# Mutating a minibinder against a DapH/DapD/GlmU-related protein

The target was a bacterial DapH/DapD/GlmU-related protein, or possibly one domain of it.

Target sequence: FIQQSPPVYIDFGRQVQVGKNVFINHNCTMMSAGGIVIEDDVQIGPQVTLTTTNHDFDDRFTLLCKPIHIKRNVWIGARALILPGVTVGENAVIAGGAVVTKDVEPNVVVGGSPARVLKRLD

Starting binder: SASIRVHIDLSDPDNPTATVVDTNENGNKRIVTYRIKEDGDDFDLEVIDYYVENPEEFDQDPEYIYDYQRLVRYQLYYLRYYQ

Here is the predicted structure of the unmutated complex.
């Protein structure tokens, strides 16, 4: 089952797939045109932004969409930002306020802007 | 899909077009080109070209045409806002 604490804003609801036992806290935003998959047991803190859309830096007439994939048992801290095309590996923890610009390995804690590995959990 | 790219070409005012390039995980592409016509406060989008590499690697659900149209409209609304 999916639990969420409203409000939660999703601009392309059809493009979001959510697994079982997922919790999404207040004021999260999903810019989901590129597709978002959230696997089982994921917990998402308040005010998290998942964005799958960007414009080409050199050409605003071009929209680029890349999917986000949040693997099982991930915990995303409050006010984190996950950028287009990112896969967050299973059991990872995204520290509050992190800006995640690249894939995150399984079983790590990342933080900062841009996010870096802070600790290994395995 | 590994990525979807939507490009709006307004360089010929008599023939505005949108091109959607959907690239899958194998690097193969499905490309749809639309002619853009203004239709009141919205846009009428007509497919004028279609190309696909290794079509068996793409979802066969024909509704993908409408998903691409939503992306084109999303980009067109964005450009309209900036003007």

All structures and outcomes described here came from a predictive model, and none was measured by experiment.

## 1. Gln75 to Lys

Mutating Gln75 to Lys, in the binder's helix, strengthened the modelled interaction. Glutamine had hydrogen-bonded to the target's His55 and to the backbone of its Arg60 and Phe61, while touching Leu63. Lysine gave up the Phe61 bond but kept the other two, and lay against His55, Phe61, Thr62 and Leu63. Its long, flexible chain probably fitted this site more closely while still offering a hydrogen-bond donor. The mutant became the incumbent, the best design so far.

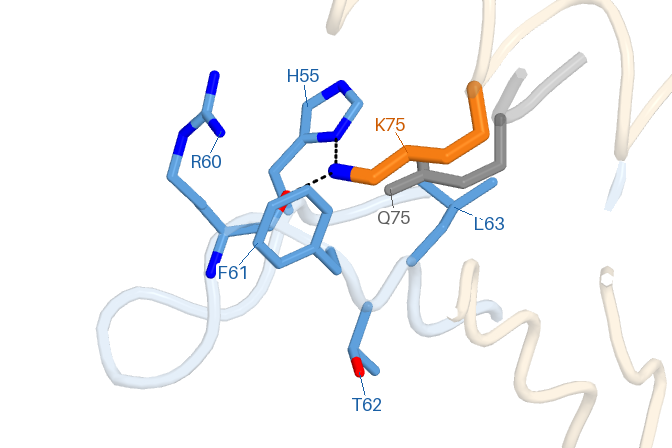
Gln75 to Lys beside target His55 and Arg60 to Leu63, with the old side chain gray, the new one orange and target residues blue. Here and below, any dashes link polar atoms that lie close in one sampled model; the text goes by what most predictions agree on, which may be fewer bonds.

## 2. Leu10 to Phe

Leu10 to Phe, in a binder loop, left the score about level with the incumbent's. Either side chain rested against the target's Phe61, but the mutant lost the packing between binder Ile8 and that ring. The larger residue may simply have traded one hydrophobic contact for another, and leucine stayed.

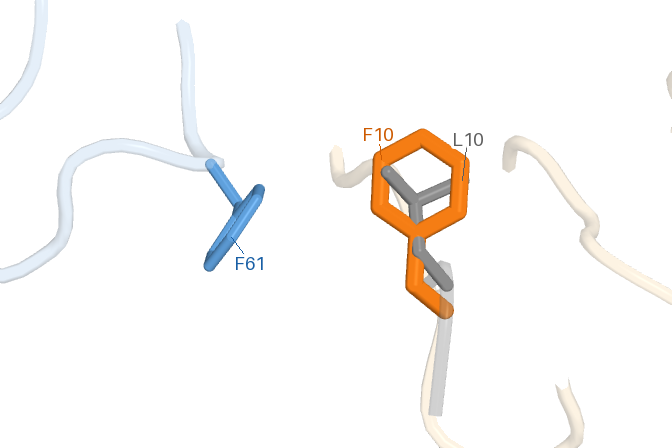
Leu10 to Phe beside target Phe61.

## 3. His7 to Arg and Lys75 to Tyr

Combining His7 to Arg with Lys75 to Tyr made the modelled interface deteriorate sharply. On the binder's first strand, Arg7 exchanged histidine's hydrogen bond to target Thr62 for a salt bridge with target Asp59 and contact with Phe61. Tyr75 kept lysine's partners and added a bond to the Thr62 backbone. Elsewhere, binder Leu10, Glu63 and Arg70 each lost a contact. The blame could not be divided from this mutant alone, and both mutations were dropped.

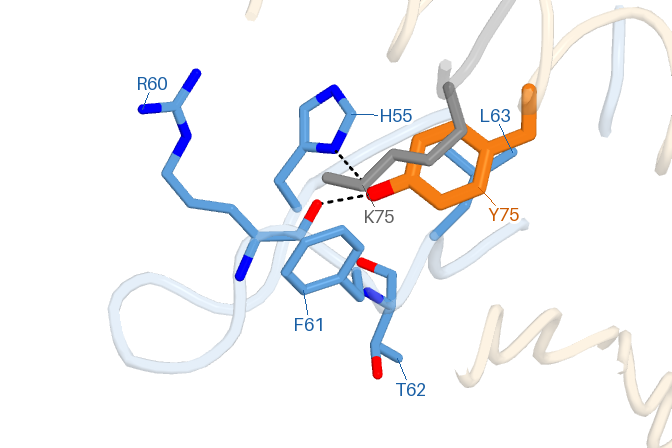
Lys75 to Tyr among target His55, Arg60, Phe61, Thr62 and Leu63.

## 4. Ile8 to Thr and Tyr64 to Phe

The mutant carrying Ile8 to Thr and Tyr64 to Phe scored far below the incumbent. Binder Ile8 had met the target's Phe61 through both backbone hydrogen bonding and side-chain packing, whereas Tyr64, in the helix, had only grazed target Arg14. The model could not place the mutant reliably, so there were no new contacts to interpret. A polar threonine might have suited the aromatic neighbor poorly, but either mutation could have been responsible. Neither was kept.

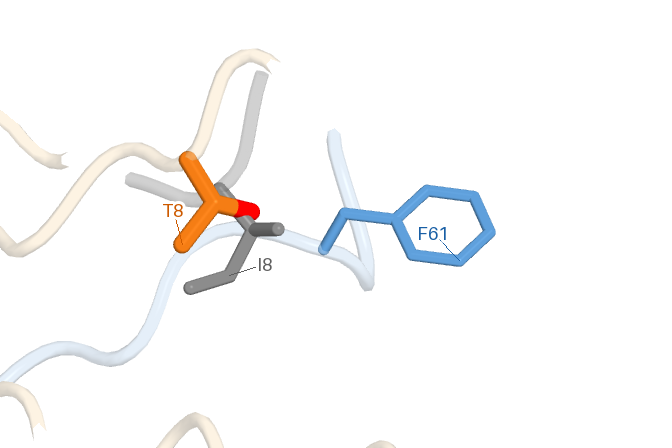
Ile8 to Thr beside target Phe61.

## 5. Ile4 to Phe and Leu79 to Asp

Ile4 to Phe together with Leu79 to Asp was predicted to be very harmful. On the binder's first strand, Phe4 preserved isoleucine's backbone bond and packing with target Cys65. In the helix, Leu79 had leaned on the target's Arg60 and Phe61, which aspartate hardly reached. Replacing a hydrophobic contact with a short, charged group was a plausible cost, although the pairing left that unproven. The incumbent stood.

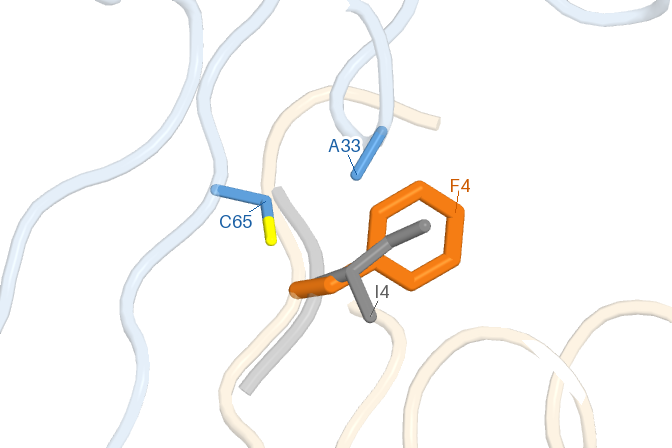
Ile4 to Phe near target Ala33 and Cys65.

## 6. Ile8 to Val

Ile8 to Val was predicted to be harmless, though it earned no place in the incumbent. Valine, one carbon smaller and also well suited to strands, kept the backbone bond to target Phe61 but lost the side-chain packing. That packing therefore seemed dispensable, and its loss alone was unlikely to explain mutant 4.

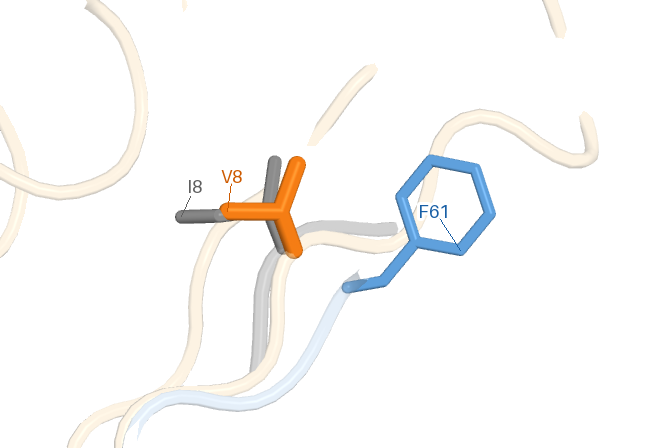
Ile8 to Val beside target Phe61.

## 7. Lys75 to Tyr

By itself, Lys75 to Tyr was inferior by the score, and lysine was retained. Tyrosine touched the same target residues, but binder Arg70 lost its bond to the target's Asp11 backbone and came near the like-charged Arg14, while binder Leu71 left target Leu63. The rigid ring may have shifted the helix, and a new salt bridge from binder Arg5 to target Asp56 did not compensate. The drop was smaller than in mutant 3, suggesting that His7 to Arg had added to that loss.

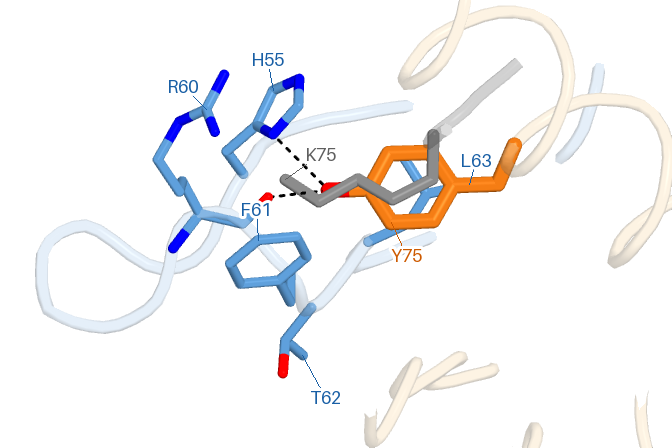
Lys75 to Tyr among target His55, Arg60, Phe61, Thr62 and Leu63.

## 8. Ala2 to Arg and Asp49 to Gly

With Ala2 to Arg and Asp49 to Gly, the modelled interface improved. Near the binder's N-terminus, alanine had only brushed the target's Cys65, Lys66 and Pro67, whereas the longer arginine settled against Pro67. Position 49, on the binder's fourth strand, had no persistent target contact in either form. Binder Asp67 also gained contact with target Phe12. Arginine offered the more visible explanation, but neither mutation was tested alone. Both entered the incumbent.

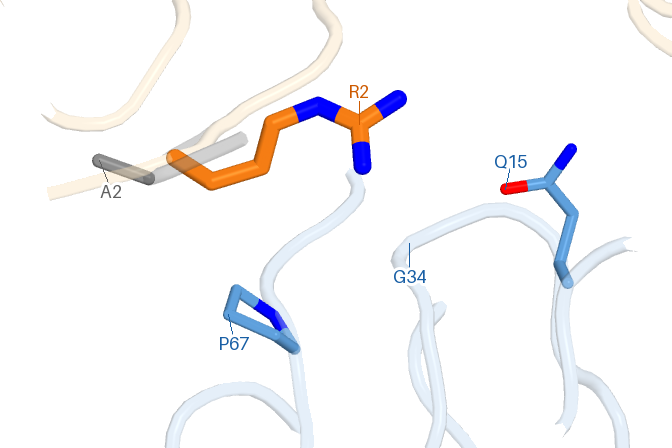
Ala2 to Arg with target Gln15, Gly34 and Pro67.

## 9. Glu63 to Arg

Reversing a charge in the binder's helix, Glu63 to Arg, made little difference to the score. Glutamate had scarcely met the target's Arg14. The new arginine lay against it, bringing two positive charges together, and binder Asp59 lost its salt bridge to Arg14. Added packing may have offset the repulsion, or this exposed edge may have mattered little. The mutation was not adopted.

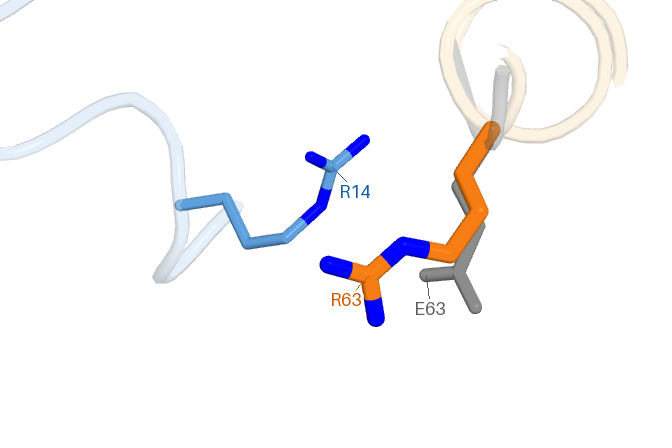
Glu63 to Arg beside target Arg14.

## 10. Glu63 to Trp

The Glu63 to Trp mutant scored about the same as the incumbent, which remained in place. Tryptophan made the contact with target Arg14 that glutamate had largely lacked, and binder Asp59 again lost its salt bridge. Aromatic rings often pair well with arginine, but acidic, basic and aromatic residues had now performed alike here, suggesting a permissive position.

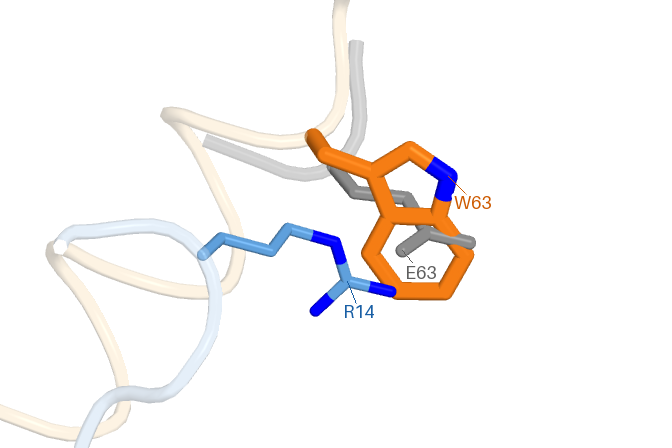
Glu63 to Trp beside target Arg14.

## 11. Leu71 to Ala

Trimming Leu71 to Ala left the modelled interaction essentially unchanged. From the binder's helix, leucine had reached the target's Phe12, Ala33, Leu63 and Cys65, while alanine only skimmed Ala33 and Leu63. Binder Asp67 and Arg70 both left target Phe12 and found Gln15, a rearrangement that may have made up for the missing hydrophobic bulk. Leucine was kept.

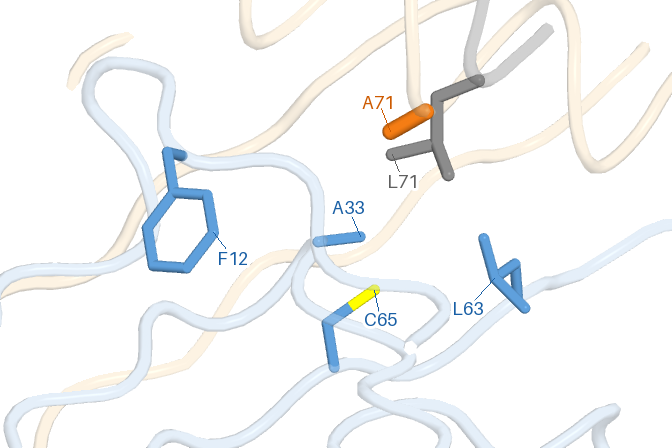
Leu71 to Ala facing target Phe12, Ala33, Leu63 and Cys65.

## 12. Arg5 to Lys and Asp67 to Asn

The modelled interaction got weaker with Arg5 to Lys and Asp67 to Asn. On the binder's first strand, lysine lay across target Thr62 and Leu64 as arginine had. In the helix, asparagine lost aspartate's contact with target Phe12 and only just reached Gln15. Binder Asp59 and Asp61 lost their salt bridges to target Arg14, although binder Glu63 gained one. The contacts shifted more at position 67, but its role was not isolated, and both mutations were discarded.

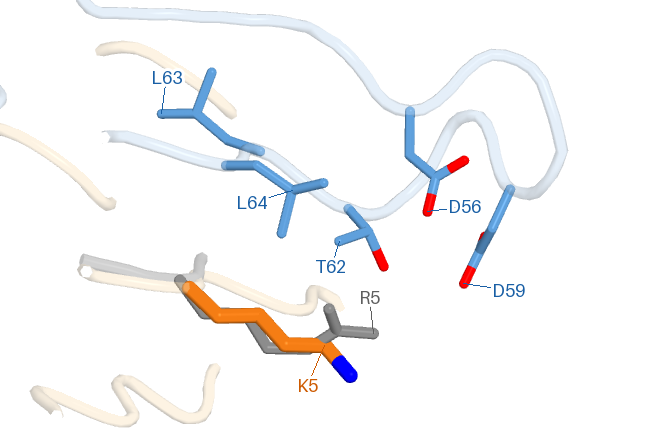
Arg5 to Lys with target Asp56, Asp59, Thr62, Leu63 and Leu64.

## 13. Tyr74 to Leu

Tyr74 to Leu, in the binder's helix, neither helped nor hurt the score appreciably. Tyrosine had covered the target's Met31, His55 and Leu63, and leucine maintained none of these contacts. The structure did not explain why losing them cost so little. Tyrosine remained in the incumbent.

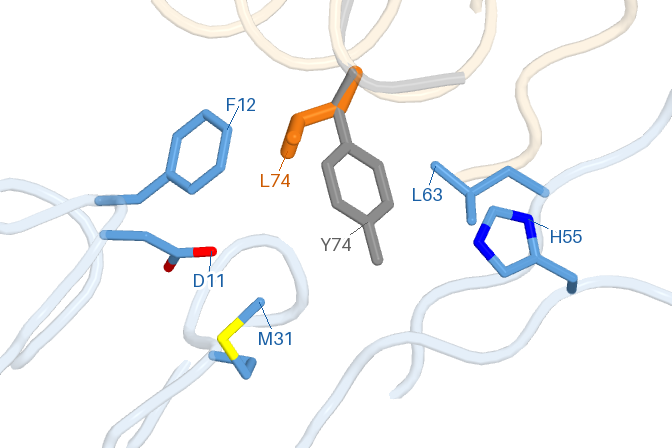
Tyr74 to Leu with target Asp11, Phe12, Met31, His55 and Leu63.

## 14. Ile4 to Phe

On its own, Ile4 to Phe caused a large deterioration in the modelled interface and was rejected. The ring kept isoleucine's contacts with target Cys65 and added one with Gly34. However, binder Arg2 left target Pro67, and binder Asp59 and Asp61 lost their salt bridges to target Arg14. Phenylalanine was probably too bulky for this spot. It might also have accounted for mutant 5, leaving the effect of Leu79 to Asp unknown.

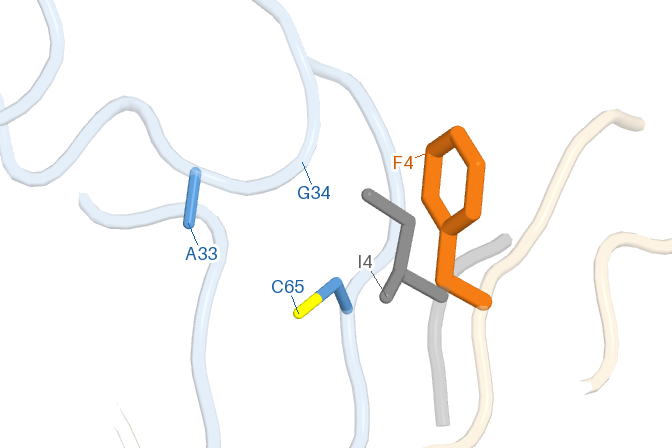
Ile4 to Phe near target Ala33, Gly34 and Cys65.

## 15. Asp59 to Leu and Asp67 to Asn

Asp59 to Leu paired with Asp67 to Asn scored below the incumbent. In a binder loop, leucine could not replace aspartate's salt bridge to target Arg14, and binder Asp61 lost its bridge too. Asn67 had only fleeting contact with target Phe12, where aspartate had rested, and with Gln15. Since mutant 12 also carried it, asparagine was a suspect, though still not a proven cause. Neither mutation went forward.

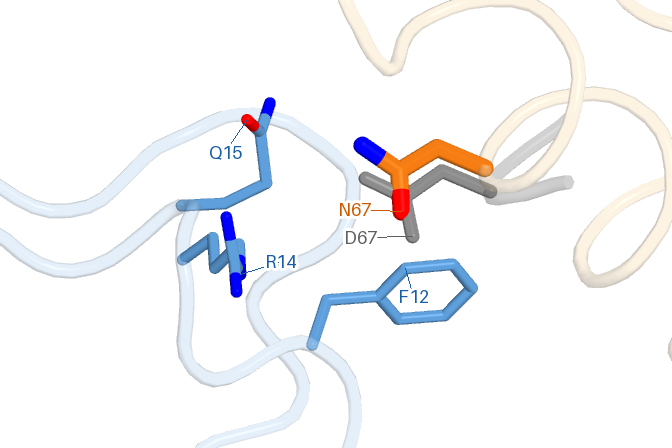
Asp67 to Asn near target Phe12, Arg14 and Gln15.

## 16. Tyr74 to Phe

Removing a hydroxyl group, Tyr74 to Phe, was predicted to be harmless. The ring still met the target's His55 and Leu63 but no longer reached Met31. As with leucine, the result suggested that this binder position tolerated different hydrophobic residues. The incumbent was unchanged.

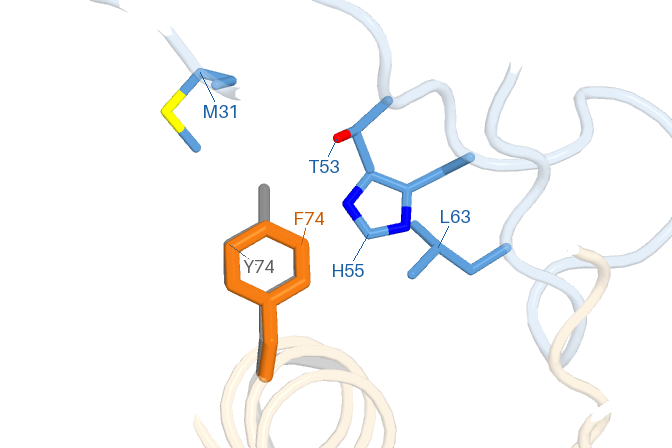
Tyr74 to Phe with target Met31, Thr53, His55 and Leu63.

## 17. Leu71 to Arg

Leu71 to Arg made the modelled interaction much weaker. Arginine abandoned leucine's hydrophobic contacts with the target's Phe12, Ala33, Leu63 and Cys65, instead bonding to the Ala33 backbone and touching Gly34. Binder Ile4 also lost its packing with target Cys65. Because alanine had been tolerated, the likely problem was forcing a long, charged side chain into a nonpolar patch. The mutation was dropped.

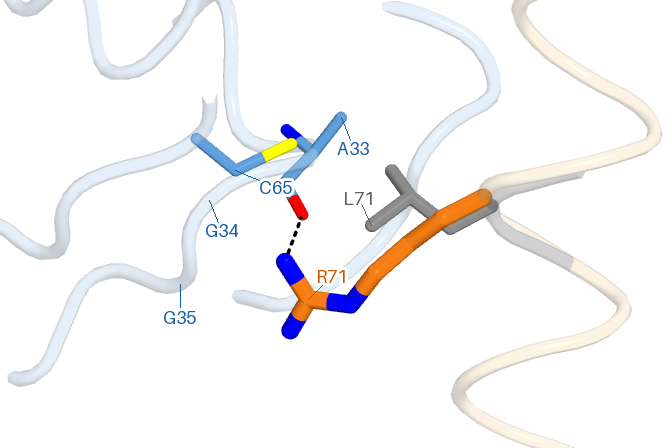
Leu71 to Arg near target Ala33, Gly34, Gly35 and Cys65, with the old binder superimposed on the new pose.

## 18. Asp67 to Tyr

The Asp67 to Tyr mutant was superior by the score and became the incumbent. Where aspartate had touched target Phe12, tyrosine lay against Gln15 and hydrogen-bonded to the Ala33 backbone. Its reach and its combination of ring and hydroxyl probably suited a site that the shorter asparagine had hardly engaged. Binder Tyr74 took up contact with Phe12, and binder His7 and Gln83 gained bonds to target Asp59 and Arg60, respectively. The salt bridges from binder Asp59 and Asp61 to target Arg14 disappeared, so they were apparently not essential.

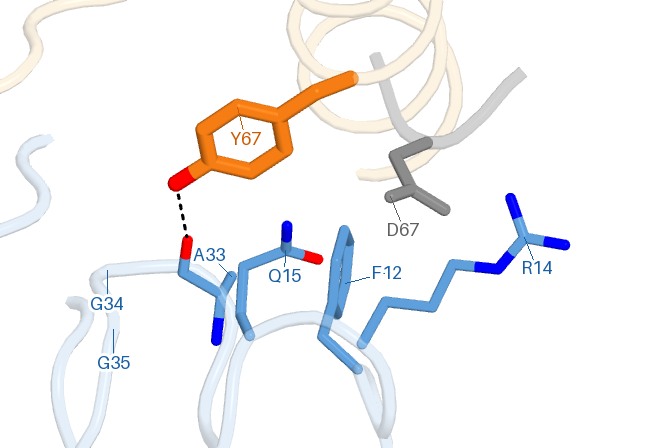
Asp67 to Tyr among target Phe12, Arg14, Gln15, Ala33, Gly34 and Gly35.

## 19. Pro55 to Glu

Pro55 to Glu had no appreciable effect on the score and was not kept. Neither residue in this binder loop made lasting contact with the target. Binder Gln83 lost its bond to target Arg60, which suggested that this bond contributed little.

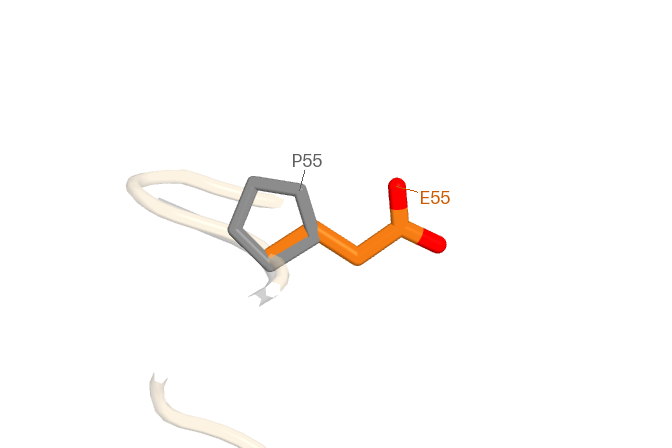
Pro55 to Glu, with no target residue close enough to be drawn.

## The final design and the target's preferences

Mutant 18 was the best overall, scoring far above the starting design with a confidently predicted interface. It carried Ala2 to Arg, Asp49 to Gly, Asp67 to Tyr and Gln75 to Lys.

Final binder: SRSIRVHIDLSDPDNPTATVVDTNENGNKRIVTYRIKEDGDDFDLEVIGYYVENPEEFDQDPEYIYYYQRLVRYKLYYLRYYQ

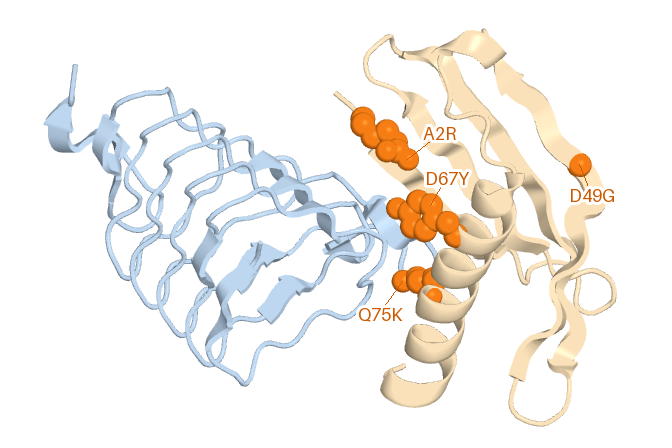
The final complex, with the target pale blue, the binder pale orange and the mutated side chains as orange spheres.

The predictions favored a binder strand paired with the target's backbone, with Ile4, Val6 and Ile8 bonding to target Cys65, Leu63 and Phe61, respectively. Between them, binder Arg5 formed a salt bridge with target Asp56, and His7 bonded to target Asp59 and Thr62. Position 4 preferred isoleucine to a bulky ring, while position 8 accepted either isoleucine or valine.

On the binder's helix, the predictions favored a slender, flexible lysine at 75, beside target His55 and Phe61, and a tyrosine at 67 that could reach target Gln15 and Ala33. Position 71 did best with a nonpolar residue, whether leucine or alanine. Binder Leu10 and Leu79 supplied hydrophobic cover for target Phe61, while positions 55, 63 and 74 tolerated every substitution tried.

The clearest mutations to avoid were phenylalanine at 4, arginine at 71 and tyrosine at 75. Each made contacts of its own yet scored lower, so the modelled target seemed to reward side chains that fitted without disturbing the rest of the interface.